# Mutating a minibinder against a DUF1858 domain-containing protein

The target is a DUF1858 domain-containing protein.

Target sequence: MIKITSETKLSDILKEYPWLKDELVKISPKFKMLKTPIAKVMMRKVDISKMSKISEIDVNTIITKLNELIESHNNEN

Starting binder: QQQEEEKEEEFEEEFDKKIIKKIEPAFAKLIALAFILLLLSSNGDGGSKEKIKELISRLEELFDVVLKELKRFFAQ

Modelled complex:
Amino acid sequence: MIKITSETKLSDILKEYPWLKDELVKISPKFKMLKTPIAKVMMRKVDISKMSKISEIDVNTIITKLNELIESHNNEN
Amino acid sequence: QQQEEEKEEEFEEEFDKKIIKKIEPAFAKLIALAFILLLLSSNGDGGSKEKIKELISRLEELFDVVLKELKRFFAQ
């Protein structure tokens, strides 16, 4: 498991946990656009801190929920 | 490893920098909110329902902006 901090980029998270994109597509097929090369470029520019600012959800909550999702995925297997 | 990162950097240079600059604010928000939606949707508590509705609304607006610009680019 990678260490996730407020400075961790989405591209690094998705490199380690590529199934996260597949889960997004399950929510809506519109999210298939996130598999495009330009989306990959944008994901290198988004970190947890930026997600926190945009969503107005604090960094610690985002990291906690992300780690919980990752652990839940591992336990289902 | 480094080869995959080099391809992405070359791809970025091949894009019109105006297009990247134009979509970056909306696209970054779309990506951030999409992942927040995923995190909240995976949580089974009912306390996130208002936030989820807000995220869906914001995402629909952002999709229109980003997809319009992407369709313009890929339609060439």
């Amino acid at each position: 498991m990678i260490k996730i901090t407020s400075e961790t980029k989405l591209s690094d998270i998705l490199k380690e946990y590529p199934w996260l994109k597949d889960e997004l597509v399950k929510i809506s097929p519109k999210f298939k656009m996130l598999k495009t090369p330009i989306a990959k470029v944008m994901m290198r520019k988004v970190d947890i801190s930026k997600m926190s600012k945009i969503s107005e959800i604090d960094v610690n909550t985002i990291i906690t929920k992300l780690n919980e999702l990752i652990e839940s995925h591992n336990n289902e297997n | 490893q480094q080869q995959e990162e080099e391809k992405e950097e070359e791809f970025e240079e091949e894009f019109d920098k105006k297009i990247i600059k134009k979509i970056e604010p909306a696209f970054a928000k779309l990506i951030a909110l999409a992942f927040i939606l995923l995190l909240l949707s995976s949580n089974g508590d009912g306390g996130s329902k208002e936030k989820i509705k807000e995220l869906i609304s914001r995402l629909e607006e952002l999709f229109d902006v980003v997809l319009k610009e992407l369709k313009r680019f890929f339609a060439q």

The structures and binding effects described here may be plausible, but all are computed predictions, not measurements.

## I to Q at position 23, L to N at 39, L to E at 59, L to V at 67

My guess is that these four mutations greatly weaken binding, so the starting design remains the parent sequence. Binder N39 gains hydrogen bonds to target K65 and E68 but loses leucine's contact with target L66. Binder E59 leaves target F31, Q23 moves from target I38 to M42, and the pose shifts. The new polar contacts probably cannot repay the lost hydrophobic packing.

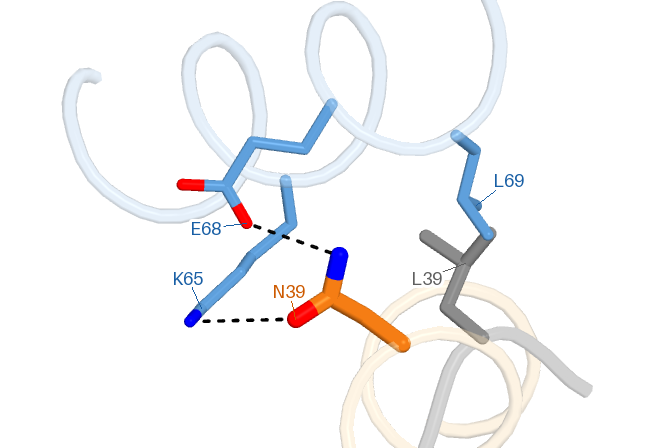
L to N at position 39, with the old binder overlaid on the new pose: old side chain gray, new one orange, and target K65, E68 and L69 blue. These views use one predicted model apiece and draw its polar contacts as dashes; the description keeps to bonds found in a majority of the models.

## F to M at position 11, F to E at 35

The thing to know about this pair is that it weakens the predicted interaction. Binder F35 lies against target L10, L14 and L24, whereas E35 touches target L10 and M51. Burying a carboxylate among such greasy residues is probably costly. Binder M11 reaches target P37 and binder E8 gains a salt bridge to target K40, but the variant is dropped.

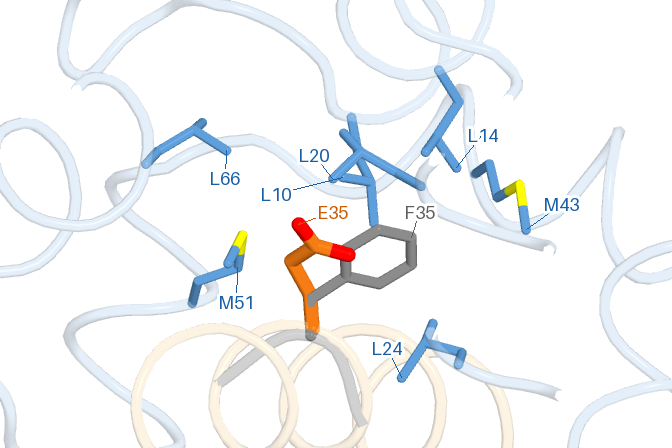
F to E at position 35, with target L10, L14, L24 and M51.

## E to G at position 9, E to A at 24, L to R at 39, L to R at 59

The binder bearing these mutations falls far below the parent sequence in the predictions. No reliable pose emerges, so only the old contacts offer clues. The arginines replace leucines that rest on target L66, L69 and F31, where charge is likely unwelcome. Glycine may also loosen the binder's first helix.

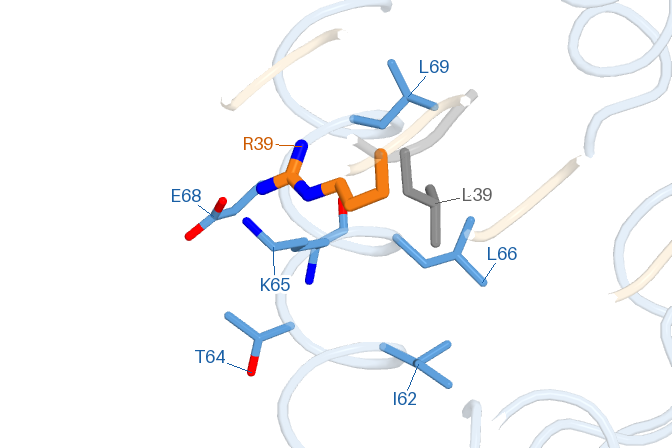
L to R at position 39, overlaid on the earlier pose, with target K65, L66 and L69.

## E to D at position 4, I to R at 36, L to Y at 59

I expect this variant to bind much more weakly than the parent sequence. Binder I36 fits against target M51, S55 and I62, while R36 abandons them for target I57, suggesting that a long, charged side chain does not fit there. Binder Y59 keeps target F31 and adds a hydrogen bond to the backbone of target K30, without rescuing the set.

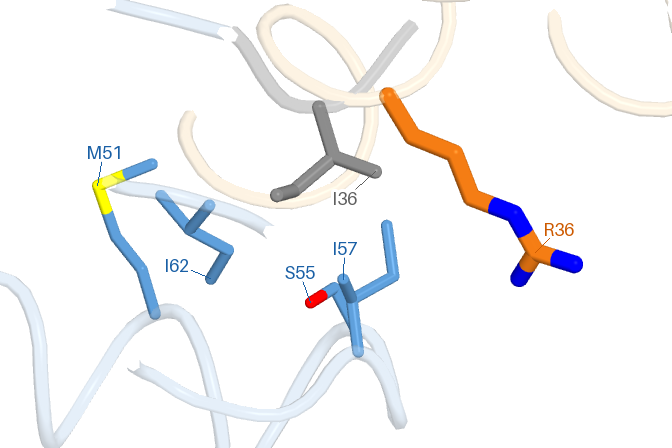
I to R at position 36, with target M51, S55, I57 and I62.

## A to I at position 28, N to S at 43, L to I at 59, F to Y at 63

The main point about this set is that it strengthens the modelled interaction, and all four mutations enter the parent sequence. In the first helix, binder A28 only grazes the target, whereas I28 rests on target K45, V46 and K50. Isoleucine plausibly fills space beside the valine and the lysines' hydrocarbon stems. Binder S43 adds a hydrogen bond to target K65. In the second helix, I59 retains target F31, and Y63 keeps target K30 and M33 but loses F31. No single mutation can take the credit.

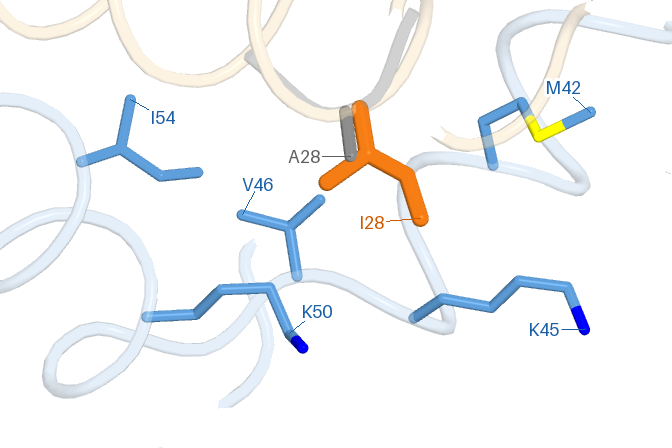
A to I at position 28, with target K45, V46 and K50.

## F to W at position 35, I to K at 59

The binder carrying this pair is predicted to underperform the new parent sequence. Binder W35 reaches further across the target, adding I13, L14 and L24 while losing L66. Binder K59 still touches target F31, but binder L37 no longer does. The bulky indole may disturb nearby packing, or lysine may be a poor partner for that hydrophobic spot.

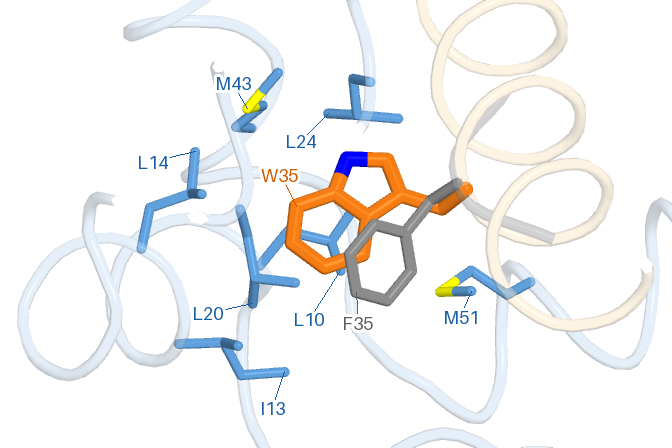
F to W at position 35, with target L10, I13, L14, L20 and L24.

## I to E at position 20, L to K at 33, L to E at 37, S to H at 43

My expectation is that these mutations sharply weaken binding. The variant cannot be placed with confidence. In the parent sequence, binder L33 covers target I54 and S55, and binder L37 meets target F31, so charging both probably spoils the helix's hydrophobic face. The hydrogen bond from binder S43 to target K65 is also at risk.

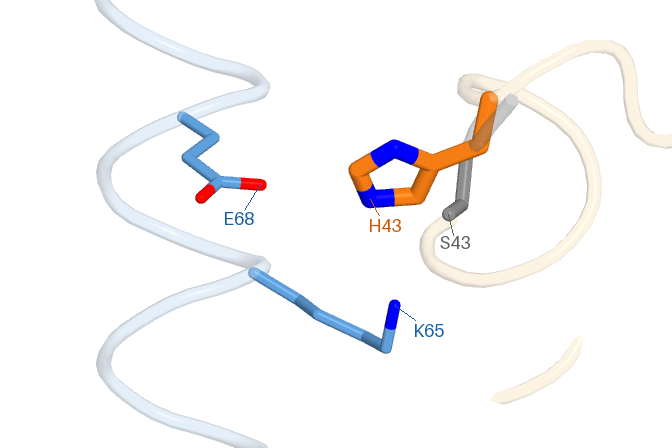
S to H at position 43, with target K65 and E68.

## I to M at position 28, R to L at 58, Y to L at 63

What matters about this trio is that it weakens the computed interaction. Binder M28 keeps isoleucine's partners, target K45, V46 and K50, so the likelier trouble is in the second helix. There, L58 cannot make arginine's hydrogen bond to the backbone of target I54, and L63 loses the aromatic ring's contact with target M33.

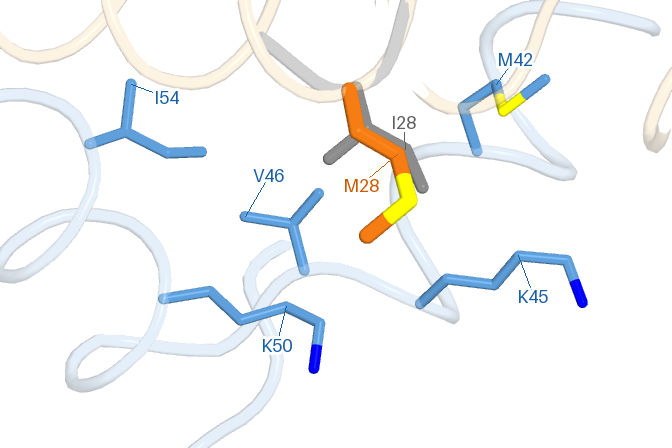
I to M at position 28, with target K45, V46 and K50.

## I to V at position 31, L to I at 40, R to E at 58, L to F at 70

This variant trails the parent sequence in predicted binding. The shorter binder V31 only brushes target M42 and M43, I40 loses target K65, and E58 gives up the hydrogen bond to the backbone of target I54. Binder F70 picks up target I38, apparently too little to offset those losses.

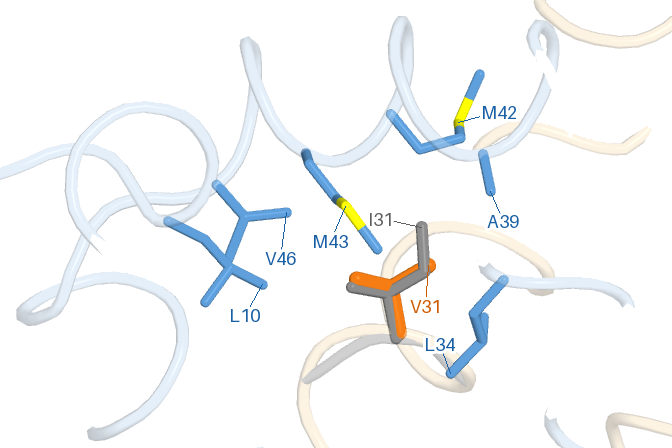
I to V at position 31, with target L10, L34, M42 and M43.

## Q to D at position 1, I to V at 36

My guess is that this pair leaves binding about unchanged, and neither mutation is kept. Binder position 1 has no stable target contact either way. Binder V36 holds target M51 and S55 but lets go of I62, so a slightly smaller hydrophobic residue seems tolerable here.

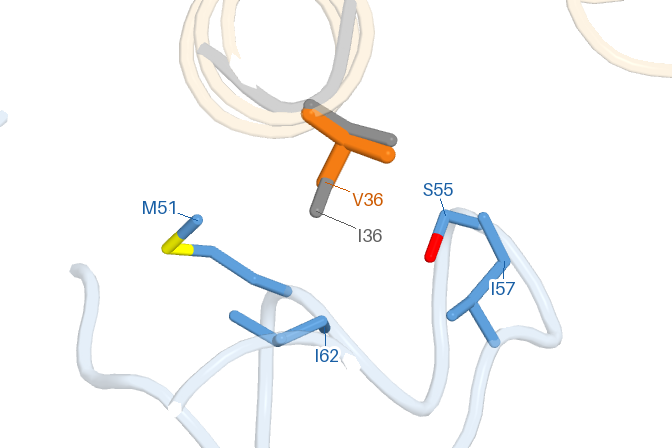
I to V at position 36, with target M51, S55 and I62.

## P to E at position 25, S to F at 48, V to I at 66

The thing to know about these three is that they strengthen the predicted interaction, so they are carried forward. Binder S48, in the loop between the helices, has no lasting target contact, whereas F48 lies against target K65, plausibly along its hydrocarbon stem. Binder S43 switches from hydrogen bonding to packing with that lysine, and I66 loses valine's contact with target M33. Binder position 25 stays off the target, but removing proline may steady the first helix. These contributions cannot be separated.

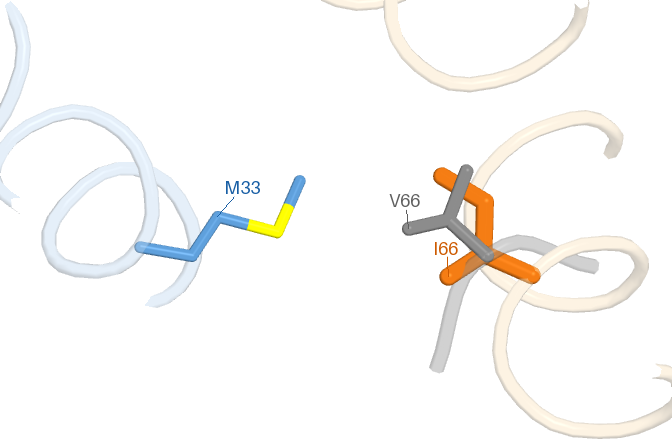
V to I at position 66, with target M33.

## F to L at position 27, L to F at 33, F to R at 48, K to R at 51

The binder bearing these mutations is computed to underperform the updated parent sequence. Binder L27 keeps target I38 and M42 but loses M33 and A39. Binder R48 puts a positive charge beside target K65, which probably repels it. Binder F33 retains leucine's partners, while R51 keeps the hydrogen bond to the backbone of target S55 but slips off target I57.

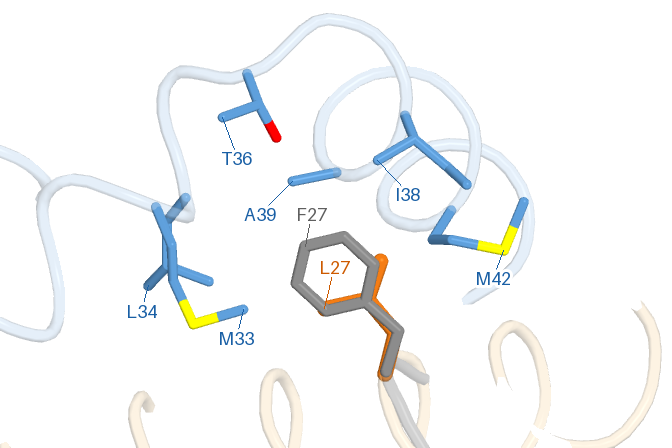
F to L at position 27, with target M33, I38, A39 and M42.

## I to V at position 36, L to I at 38, S to E at 42

I expect this combination to weaken binding. Binder I38 loses leucine's reach to target L69, and although binder E42 touches that residue, it also sits near the like-charged target E23. Binder V36 now contacts only target S55. Since that valine is tolerated in an earlier variant, the other two mutations are the likelier causes.

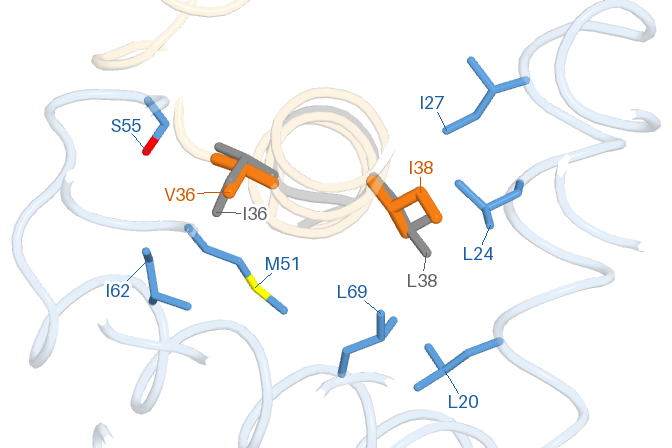
L to I at position 38 and I to V at 36, with target L24, I27, S55 and L69.

## F to M at position 27, F to V at 35

The point about this pair is that it strengthens the modelled interaction, and both join the parent sequence. Binder M27 preserves the ring's contacts with target M33, I38, A39 and M42, perhaps because its flexible chain follows that surface well. Binder V35 keeps target L10 and M51 but gives up L20 and L66. Elsewhere, binder I31 gains target A39, and binder E60 forms a salt bridge with target K30. Less bulk may let the helix settle better, though the contacts alone do not clearly explain the gain.

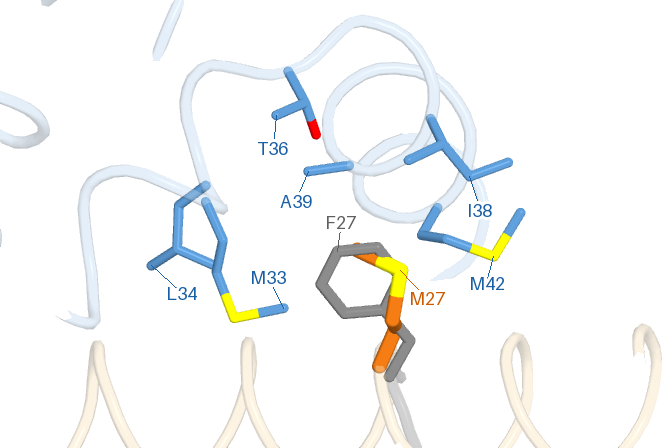
F to M at position 27, with target M33, I38, A39 and M42.

## L to I at position 40, K to E at 51

With these two mutations, the binder falls behind the parent sequence in the predictions. Binder K51 donates a hydrogen bond to the backbone of target S55 and leans on target I57, and E51 does neither. Binder I40 also pulls back from target I57, so both mutations probably loosen the grip on the same target loop.

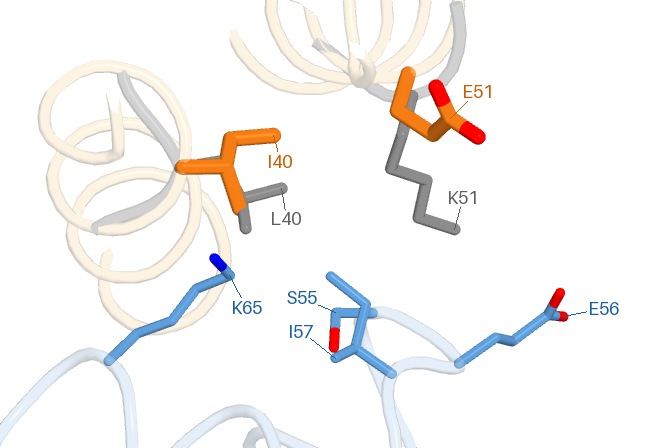
K to E at position 51 and L to I at 40, with target S55, E56 and I57.

## L to F at position 30, I to R at 31, R to Y at 58

My prediction is that this set weakens binding severely. There is no trustworthy pose, but in the parent sequence binder I31 sits among target L34, A39, M42 and M43, an unlikely home for arginine's charge. The variant also replaces binder L30, which touches target M33, and the arginine that bonds to the backbone of target I54.

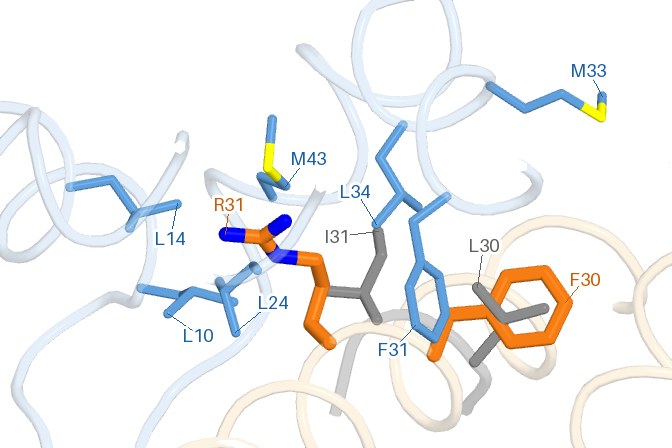
I to R at position 31 and L to F at 30, with target M33, L34 and M43.

## I to V at position 28, L to Y at 38, L to K at 40, R to K at 58

What to know about these four is that they greatly weaken the computed interaction. The pose is uncertain, so any explanation is tentative. Tyrosine may be too large where binder L38 meets target E23, L24, I27 and L69. Binder K40 brings charge to a position that faces target I57, while V28 and K58 both shorten side chains that reach the target.

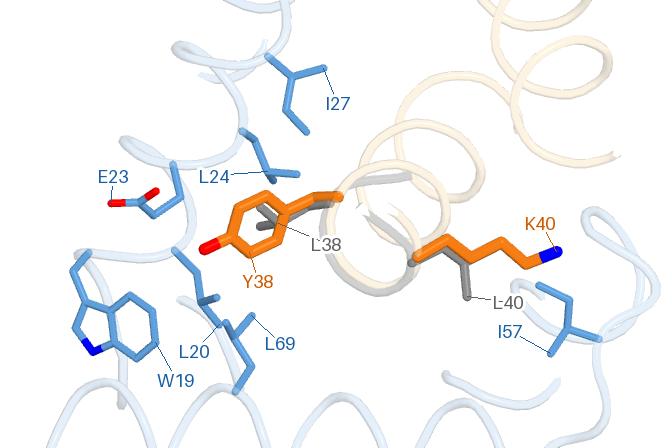
L to Y at position 38 and L to K at 40, with target L24, I27, I57 and L69.

## E to D at position 24, L to K at 30, I to Y at 31, F to I at 48

The binder bearing this set is predicted to do far worse than the parent sequence, again without a dependable pose. Binder E24, L30 and I31 all contact the target's methionine-rich patch of M33, M42 and M43. A charge at position 30 and a bulky ring at 31 plausibly disrupt that fit, and the binder also loses the ring that covers target K65.

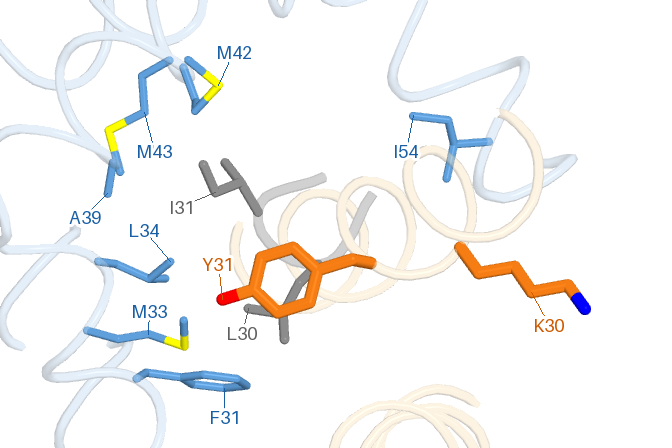
I to Y at position 31 and L to K at 30, overlaid on the earlier pose, with target M33, L34, M42 and M43.

## The best design and what the target wants

The best design is the variant that adds M27 and V35 to the previously retained E25, I28, S43, F48, I59, Y63 and I66. Its predicted binding is far better than that of the start, and its interface is modelled with confidence.

Final binder: QQQEEEKEEEFEEEFDKKIIKKIEEAMIKLIALAVILLLLSSSGDGGFKEKIKELISRIEELYDVILKELKRFFAQ

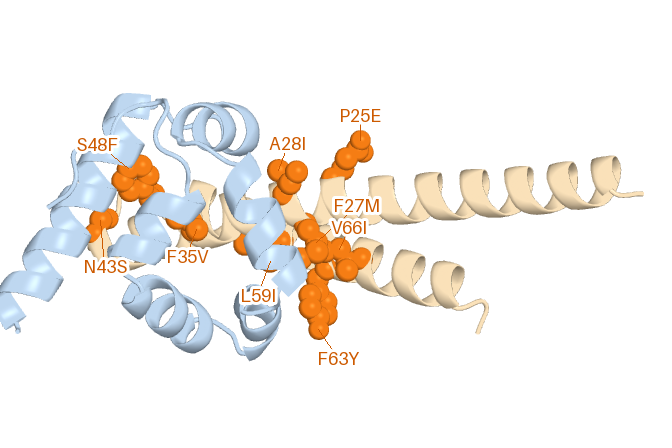
The final complex, with the target pale blue, the binder pale orange and side chains that differ from the start as orange spheres.

The predictions favor a hydrophobic face on the binder's first helix, built largely from medium-sized side chains. Binder M27, L30 and I31 cover the target's methionine-rich patch, and binder I28 reaches target V46 and its neighboring lysines. Further along, binder L33, V35 and I36 meet the surface around target L10, M51 and I54, while leucines at binder positions 37 to 40 contact target F31, L24, L66 and I57, respectively.

Around that core, the predictions favor phenylalanine at binder position 48 against target K65, an aliphatic residue at 59 against target F31, and an aromatic at 63 against target K30 and M33. They also favor long hydrogen-bond donors, binder K51 and R58, that reach the backbone of target S55 and I54.

Because the mutations come in groups, these preferences are inferences. With that caveat, the predictions argue against new charges on the hydrophobic face, like charges beside target K65 or E23, large rings at binder positions 31, 35 and 38, and giving up the hydrogen bonds to the target's backbone.